A nanobody against a Nocardioides FHA domain-containing protein

A glutamate sits on a strand at the centre of this site on the FHA domain-containing protein from Nocardioides. A charged loop lies to one side of it, and a patch of tyrosine, valine and proline to the other.

The target sequence: MSALVVEVDGRVLRLEGKQVYRIGRAIEADVVLTAGSVSRQHAELQASDYGWVLVDNGSQFGTYVDDERVTEYPIERRVTVRCGPPAPGATLAIIPAEEYDVAAATPVAPAAPPATASSPAAPSYVV

The starting nanobody (VHH): QVQLVESGGGLVQAGGSLRLSCAASGRTSSIRYMAWFRQAPGKEREFVAAVSFLGNTNYADSVKGRFTISRDNAKNTVFLQMNSLKPEDTAVYYCAAARRYVDVYRESNYDYWGQGTQVTVSS

Structure prediction before any mutation:
């Protein structure tokens, strides 16, 4: 049983323990989207023998990957998905948890400071 | 290239059944969907059913509950089981295949097409 990570509205959601996750405006969805152009039961993430699949549930305004309308899309790696029209639709990223966890663990050499050793802004995390 | 060959068409009385087959050959590893479309005389070609490499199916409303699309384990042959046939189902049935995960209902999204097989449903 593999987990998924969803990035939406500046939040990170970890989805685990289910075979189906619901995406839509309905408050009971696993990923709740608030844009009015999103259907109540817009799409699902379904577990299959081949991995996770995003499936459009007959949404009113469509589900899009790379601005192309899709009926289903396999989640083999990070995918940016749009539910509904470009504005006022909703955009989310869906990432296999293994990919997300590897990217978060990969160290990145820190950049040399430009002038001083300290920064007044919130520090950038460099891994 | 991919070649698609339909078979199983014929004449059947209303209420009867037929099973269509579509065999794909060539560079089939690129296929993501296989589908059936149909064209009655004097009408535009219309979507009937699709099955994805991932096993999901989609049907036109006019055939739901009567037609079943399926794929064999090798995933190079698609079948359309047509039950409770009506005269309105009379058409040339075309097999089609798409290389990308796209909107299955749009004819323009399909890259490969068979030559078609005639289905005639008499009253």
């Amino acid at each position: 049983m593999s987990a998924l990570v969803v990035e939406v509205d500046g939040r990170v959601l970890r989805l685990e323990g289910k075979q189906v996750y619901r995406i839509g405006r309905a408050i009971e969805a696993d990923v709740v989207l608030t844009a009015g152009s999103v259907s109540r039961q817009h799409a699902e993430l379904q577990a299959s023998d081949y991995g996770w699949v995003l499936v459009d549930n007959g949404s009113q305004f469509g589900t899009y990957v790379d601005d192309e309308r899709v009926t289903e899309y396999p989640i083999e790696r990070r995918v940016t998905v749009r539910c509904g029209p470009p504005a006022p639709g909703a955009t989310l990223a869906i990432i296999p948890a293994e990919e997300y966890d590897v990217a978060a663990a990969t160290p990145v050499a820190p950049a040399a400071p430009p002038a001083t050793a300290s920064s007044p802004a919130a520090p950038s995390y460099v891994v | 290239q991919v070649q698609l060959v339909e078979s199983g068409g014929g004449l059947v009385q209303a209420g009867g059944s037929l099973r269509l087959s579509c065999a794909a050959s060539g560079r089939t590893s690129s296929i993501r969907y296989m589908a059936w479309f149909r064209q009655a005389p004097g009408k535009e070609r219309e979507f009937v059913a699709a099955v994805s490499f991932l096993g999901n199916t989609n049907y036109a409303d006019s055939v739901k509950g009567r037609f079943t699309i399926s794929r064999d384990n090798a995933k190079n042959t698609v079948f359309l089981q047509m039950n409770s046939l009506k005269p309105e189902d009379t058409a040339v049935y075309y097999c089609a295949a798409a290389r990308r995960y796209v909107d299955v209902y749009r004819e323009s999204n399909y890259d490969y097409w068979g030559q078609g097989t005639q289905v005639t449903v008499s009253s």

All structures and binding outcomes here are predictions, untested by experiment. Numbering runs sequentially along each chain, without an antibody scheme. Each variant is made from the template, the best design so far, and compared with it.

In the binder's CDR3, R100 forms a salt bridge with target E68. Does R100Y improve predicted binding, or is it a liability? It's a severe liability. The variant has no reliable pose, probably because a neutral tyrosine cannot replace the charge pairing.

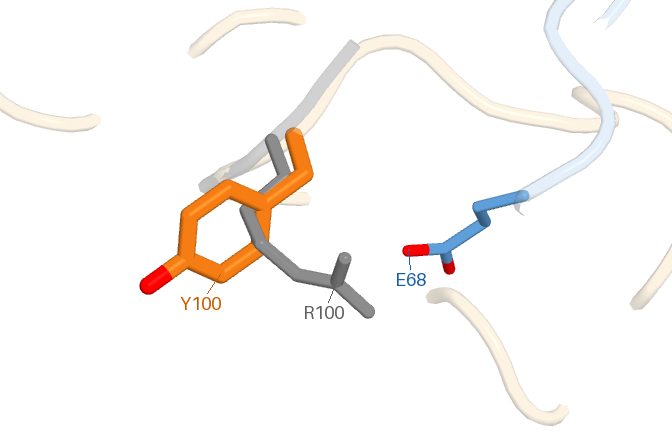
R100Y near target E68, laid onto the template's pose, with the old side chain gray, the new one orange and the target blue. Each close-up shows one of several predicted models, with close polar atoms joined by dashes; a bond that most other predictions lack is treated as absent in the text.

Binder L54, in CDR2, rests against target Y50, V53 and P74. In CDR3, Y101 lies against target E72, Y73 and P74, and Y105 grazes T71. Weaker or stronger: the binder with L54G+Y101H+Y105D? Much weaker, by prediction, with no dependable placement. Shrinking two packing side chains may be responsible, but the three effects cannot be separated.

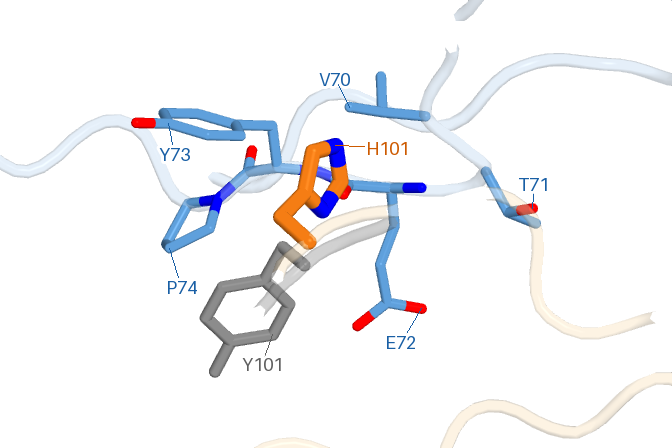
Y101H laid onto the template's pose, with target V70, T71, E72, Y73 and P74.

Binder S30, in CDR1, makes no lasting target contact. Can you say whether S30D raises predicted binding? It doesn't; binding is about flat, and the template stays. The aspartate also has no steady partner, which likely explains the indifference.

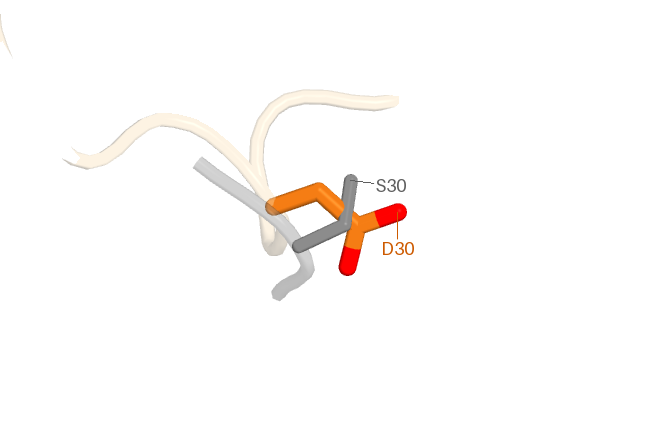
S30D, with no target residue close enough to draw.

Binder D103, in CDR3, leans on target R69, and their backbones share a hydrogen bond. Does D103G help or hurt? It hurts predicted binding badly, leaving no convincing pose. Glycine can still make backbone bonds, so lost side-chain packing or a floppier loop is the likelier cause.

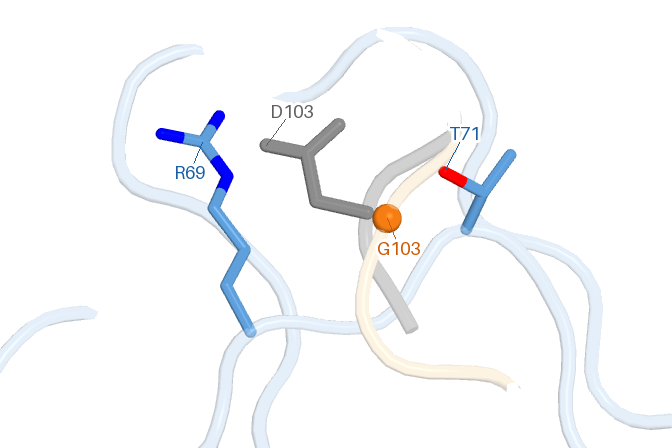
D103G laid onto the template's pose, with target R69 and T71.

Next along CDR3, V104 packs against target T71 and hydrogen-bonds to it through the backbone. Is the binder weaker or stronger with V104T? Far weaker in the model, which cannot place it confidently. Threonine is about valine's size, suggesting that its polar hydroxyl is the trouble.

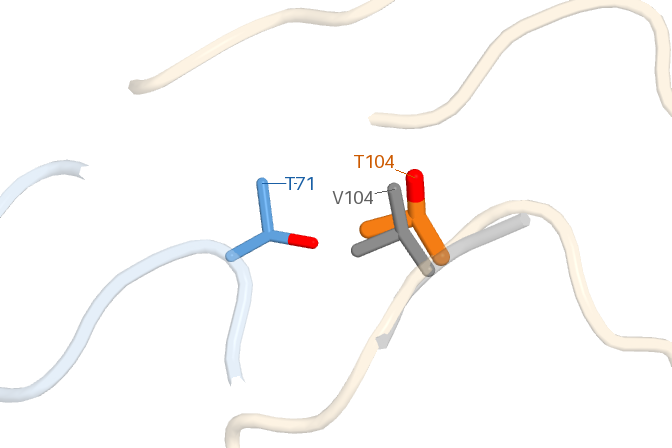
V104T laid onto the template's pose, with target T71.

Binder Y33, in CDR1, lies against the target's central glutamate, E72. Does Y33R raise predicted binding? It doesn't; it lowers it sharply, and no reliable pose emerges. Although arginine offers an opposite charge, the position may need the shape of an aromatic ring.

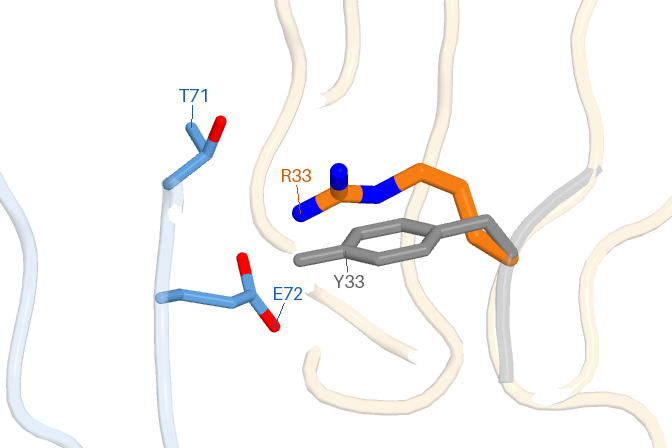
Y33R laid onto the template's pose, with target T71 and E72.

Binder F53, in CDR2, brushes target Y50. In CDR3, R100 pairs with target E68, and V102 skims the stretch from E68 to T71. Is F53R+R100Y+V102D an improvement or a liability? A large predicted liability, with no settled placement. R100Y is damaging alone and could account for this, so little is learned about the other two.

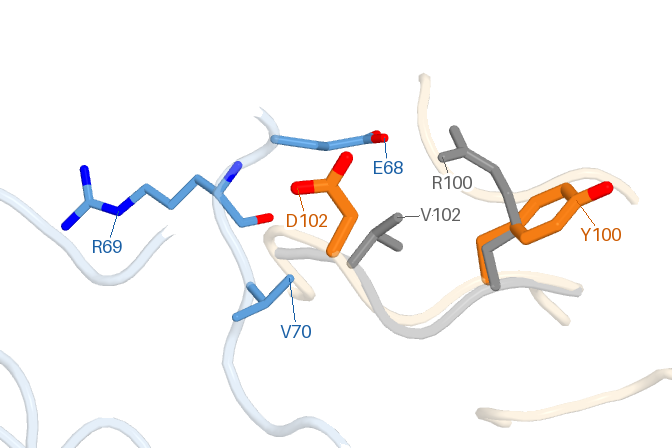
V102D and R100Y laid onto the template's pose, with target E68, R69 and V70.

Binder V102 has only that light contact with target E68 through T71. Weaker or stronger with V102T? Weaker, as computed. The threonine makes a backbone-to-backbone hydrogen bond with target T71, so the contacts do not explain the loss.

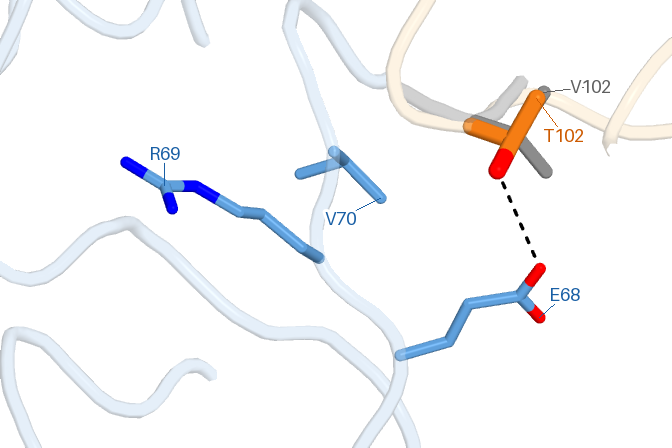
V102T beside target E68, R69 and V70.

Back in CDR1, binder Y33 rests on target E72. Would you say Y33F raises predicted binding? It does, and this variant becomes the template. F33 has no steady target contact here, so the gain has no direct explanation. Perhaps the ring, which arginine lacks, is useful while the hydroxyl is a burden.

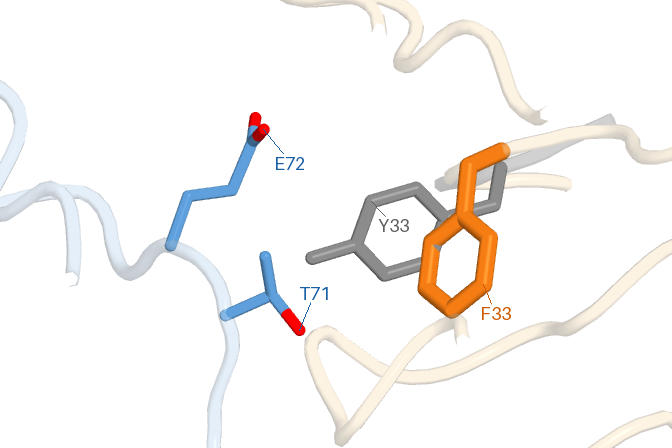
Y33F beside target T71 and E72.

Binder S52, in CDR2, hydrogen-bonds to target E72. Does S52G improve modelled binding, or is it a liability? It's a major liability. Glycine hardly reaches E72, and although binder F33 now settles against that glutamate, this apparently cannot replace the bond from the serine hydroxyl.

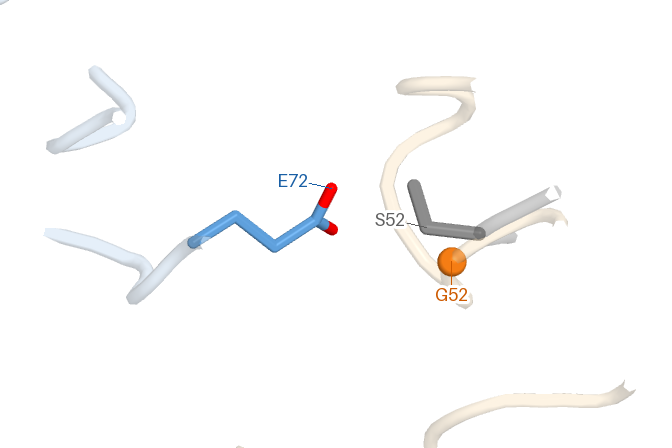
S52G beside target E72.

In the present template, binder Y101 packs only against target P74. Weaker or stronger: the binder with Y101W? Stronger, by prediction, and the mutation joins Y33F in the template. Tryptophan covers target E72, Y73 and P74, its larger ring system probably fitting more of the strand's surface.

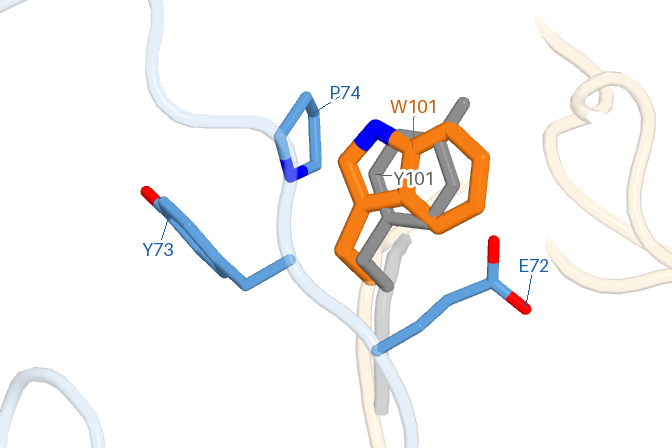
Y101W beside target E72, Y73 and P74.

Binder S30 still has no steady partner, L54 touches target Y50 and V53, and V104 has its packing and backbone bond with target T71. Does S30D+L54F+V104A raise predicted binding? It does, and all three mutations enter the template. F54 reaches target P74 as well as Y50 and V53, A104 keeps both T71 contacts, and D30 remains unengaged. Elsewhere, binder F33 and F53 gain packing against target E72 and Y50 respectively, and binder N56 bonds to target Q46, while binder D103 loses a hydrogen bond to T71. Fuller coverage of the hydrophobic patch is a plausible reason, though this variant isolates no mutation.

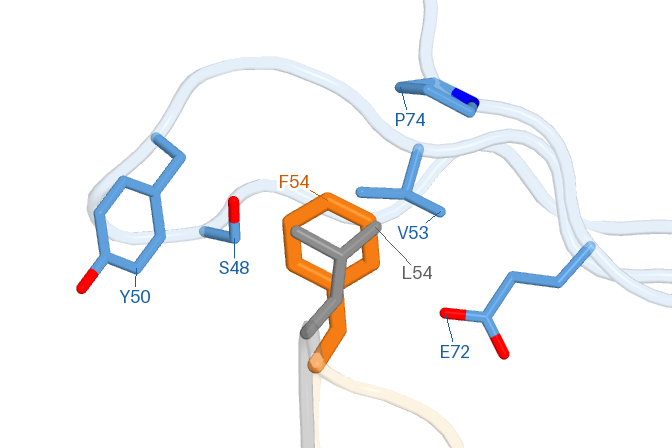
L54F among target S48, Y50, V53, E72 and P74.

Binder W101 spans target E72, Y73 and P74. Is the reversal W101Y an improvement or a liability? It's a predicted liability. Tyrosine touches the same three residues, but binder N56 loses its bond to target Q46. The broader tryptophan may seat the whole interface better.

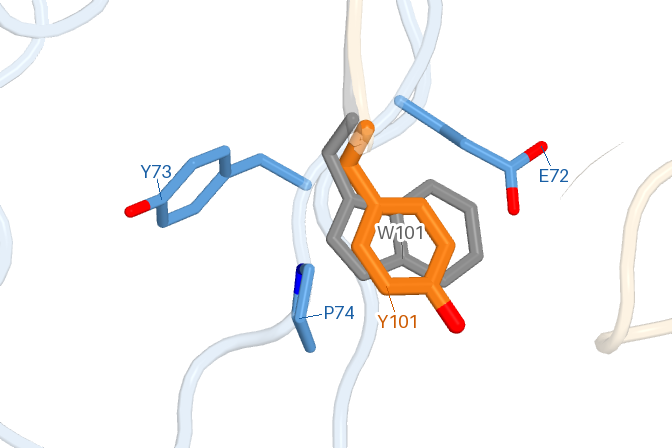
W101Y beside target E72, Y73 and P74.

Binder F53 now rests on target Y50, R100 pairs with target E68, and V102 makes backbone hydrogen bonds with target T71. Weaker or stronger with F53V+R100E+V102D? Far weaker in the prediction, with no trustworthy pose. Two new acids near E68 probably turn attraction into repulsion, and the lost ring may also count.

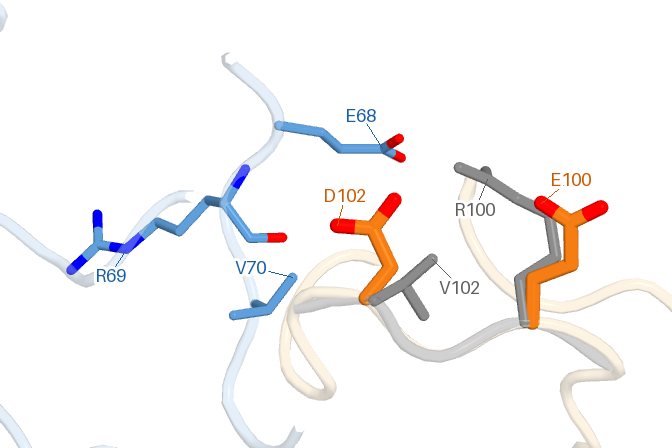
V102D and R100E laid onto the template's pose, with target E68, R69 and V70.

Binder F54 covers target Y50, V53 and P74. Can you say whether F54L raises computed binding? It doesn't; it lowers it. Leucine keeps Y50 and V53 but lets go of P74. The binder also loses F53's packing on Y50, N56's bond to Q46 and V102's bond to the T71 backbone. This single reversal suggests that the phenyl ring helps hold other contacts in place.

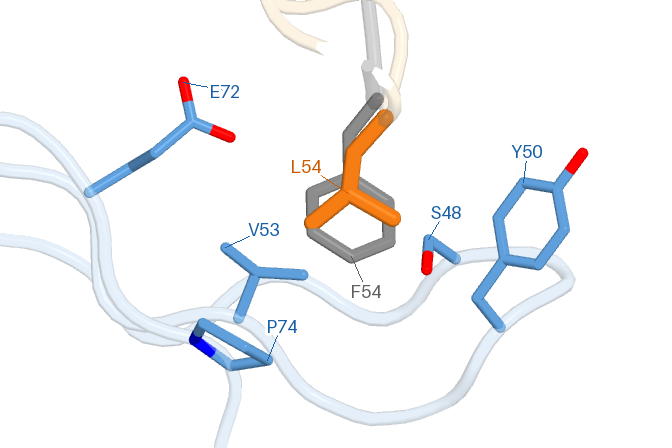
F54L among target S48, Y50, V53, E72 and P74.

Binder V102 has backbone bonds to target T71 in this template. Does V102T improve predicted binding here, or is it a liability? Neither; it's about neutral, and valine stays. Threonine keeps the same bonds. The mutation is costly in the starting design, so a better-anchored loop may be more forgiving.

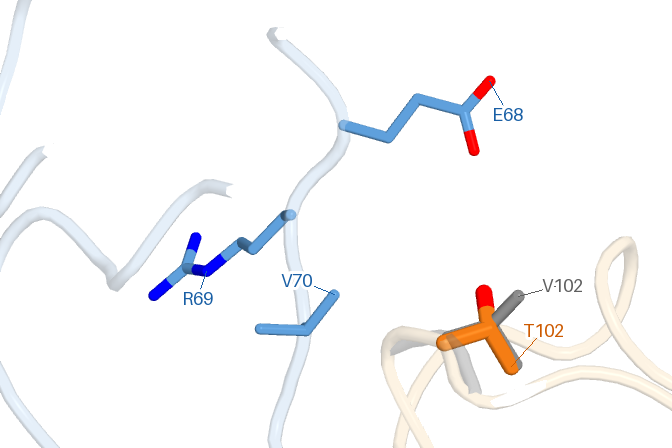
V102T beside target E68, R69 and V70.

Binder N56, in CDR2, hydrogen-bonds to target Q46 and E72 and packs against V55 and E72. Binder W101 covers target E72 through P74, and D103 holds target R69. Weaker or stronger: the binder with N56R+W101M+D103W? Much weaker, as modelled. R56 trades the E72 hydrogen bond for a salt bridge and W103 adds target V70 and T71, but M101 misses Y73 and binder Y105 loses its packing on T71. Losing the ring at 101 or crowding CDR3 may outweigh the added contacts.

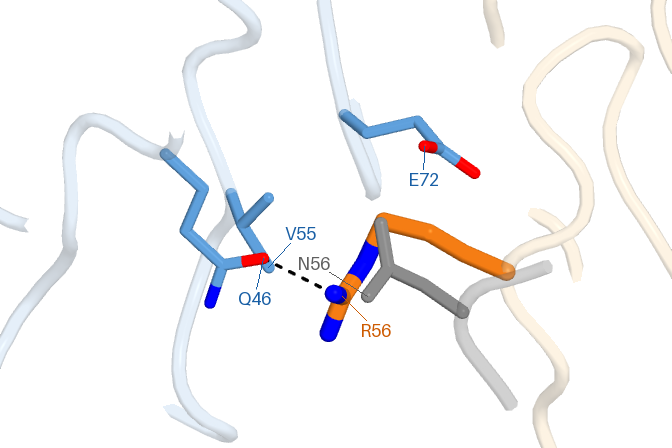
N56R beside target Q46, V55 and E72.

Binder V102 and A104 make backbone bonds to target T71, which A104 also packs against, while D103 bonds to and leans on target R69. Does V102I+D103N+A104V raise predicted binding? It doesn't; it lowers it greatly. All three positions keep their contacts, and only binder Y105's packing on T71 disappears. That hardly explains so large a drop, though extra bulk or the lost charge may contribute.

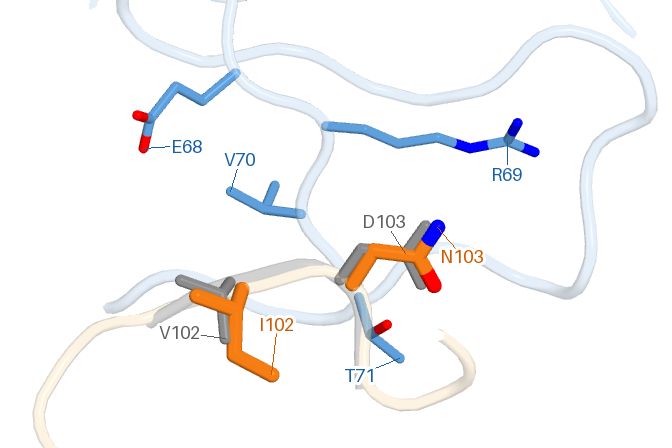
V102I and D103N beside target E68, R69, V70 and T71.

The best design overall carries S30D+Y33F+L54F+Y101W+V104A. It has a confidently modelled interface and is predicted to bind far better than the starting nanobody.

Its sequence: QVQLVESGGGLVQAGGSLRLSCAASGRTSDIRFMAWFRQAPGKEREFVAAVSFFGNTNYADSVKGRFTISRDNAKNTVFLQMNSLKPEDTAVYYCAAARRWVDAYRESNYDYWGQGTQVTVSS

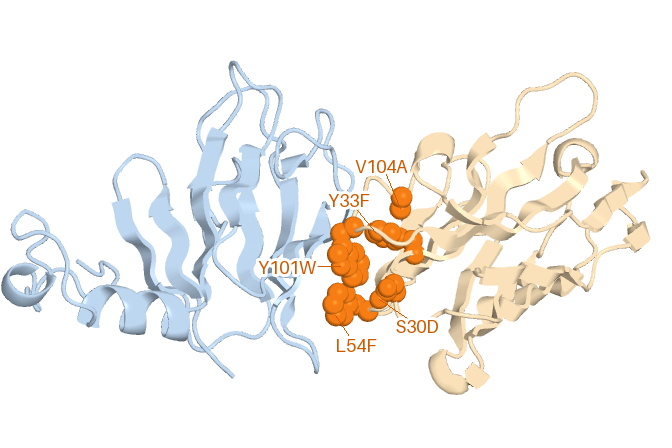
The whole final complex, with the target pale blue, the binder pale orange and the side chains that differ from the start as orange spheres.

What does this target want from a binder? The predictions favor broad aromatic side chains at two binder positions: phenylalanine at 54 over target Y50, V53 and P74, and tryptophan at 101 along target E72, Y73 and P74. Around E72, they favor serine at binder 52 for its hydrogen bond and phenylalanine at 33, with N56 linking E72 and Q46. In CDR3, they favor arginine at 100 facing target E68, and a compact valine, aspartate and alanine at 102 to 104, whose backbone bonds to target R69 and T71. Alanine's own contribution is never isolated, and binder position 30 appears to matter little.

The predictions disfavor glycine at binder 52 or 103, arginine at 33, threonine at 104 and loss of the positive charge at 100. New acids near target E68 and extra bulk across binder 102 to 104 also look risky, though that evidence comes only from combined mutations.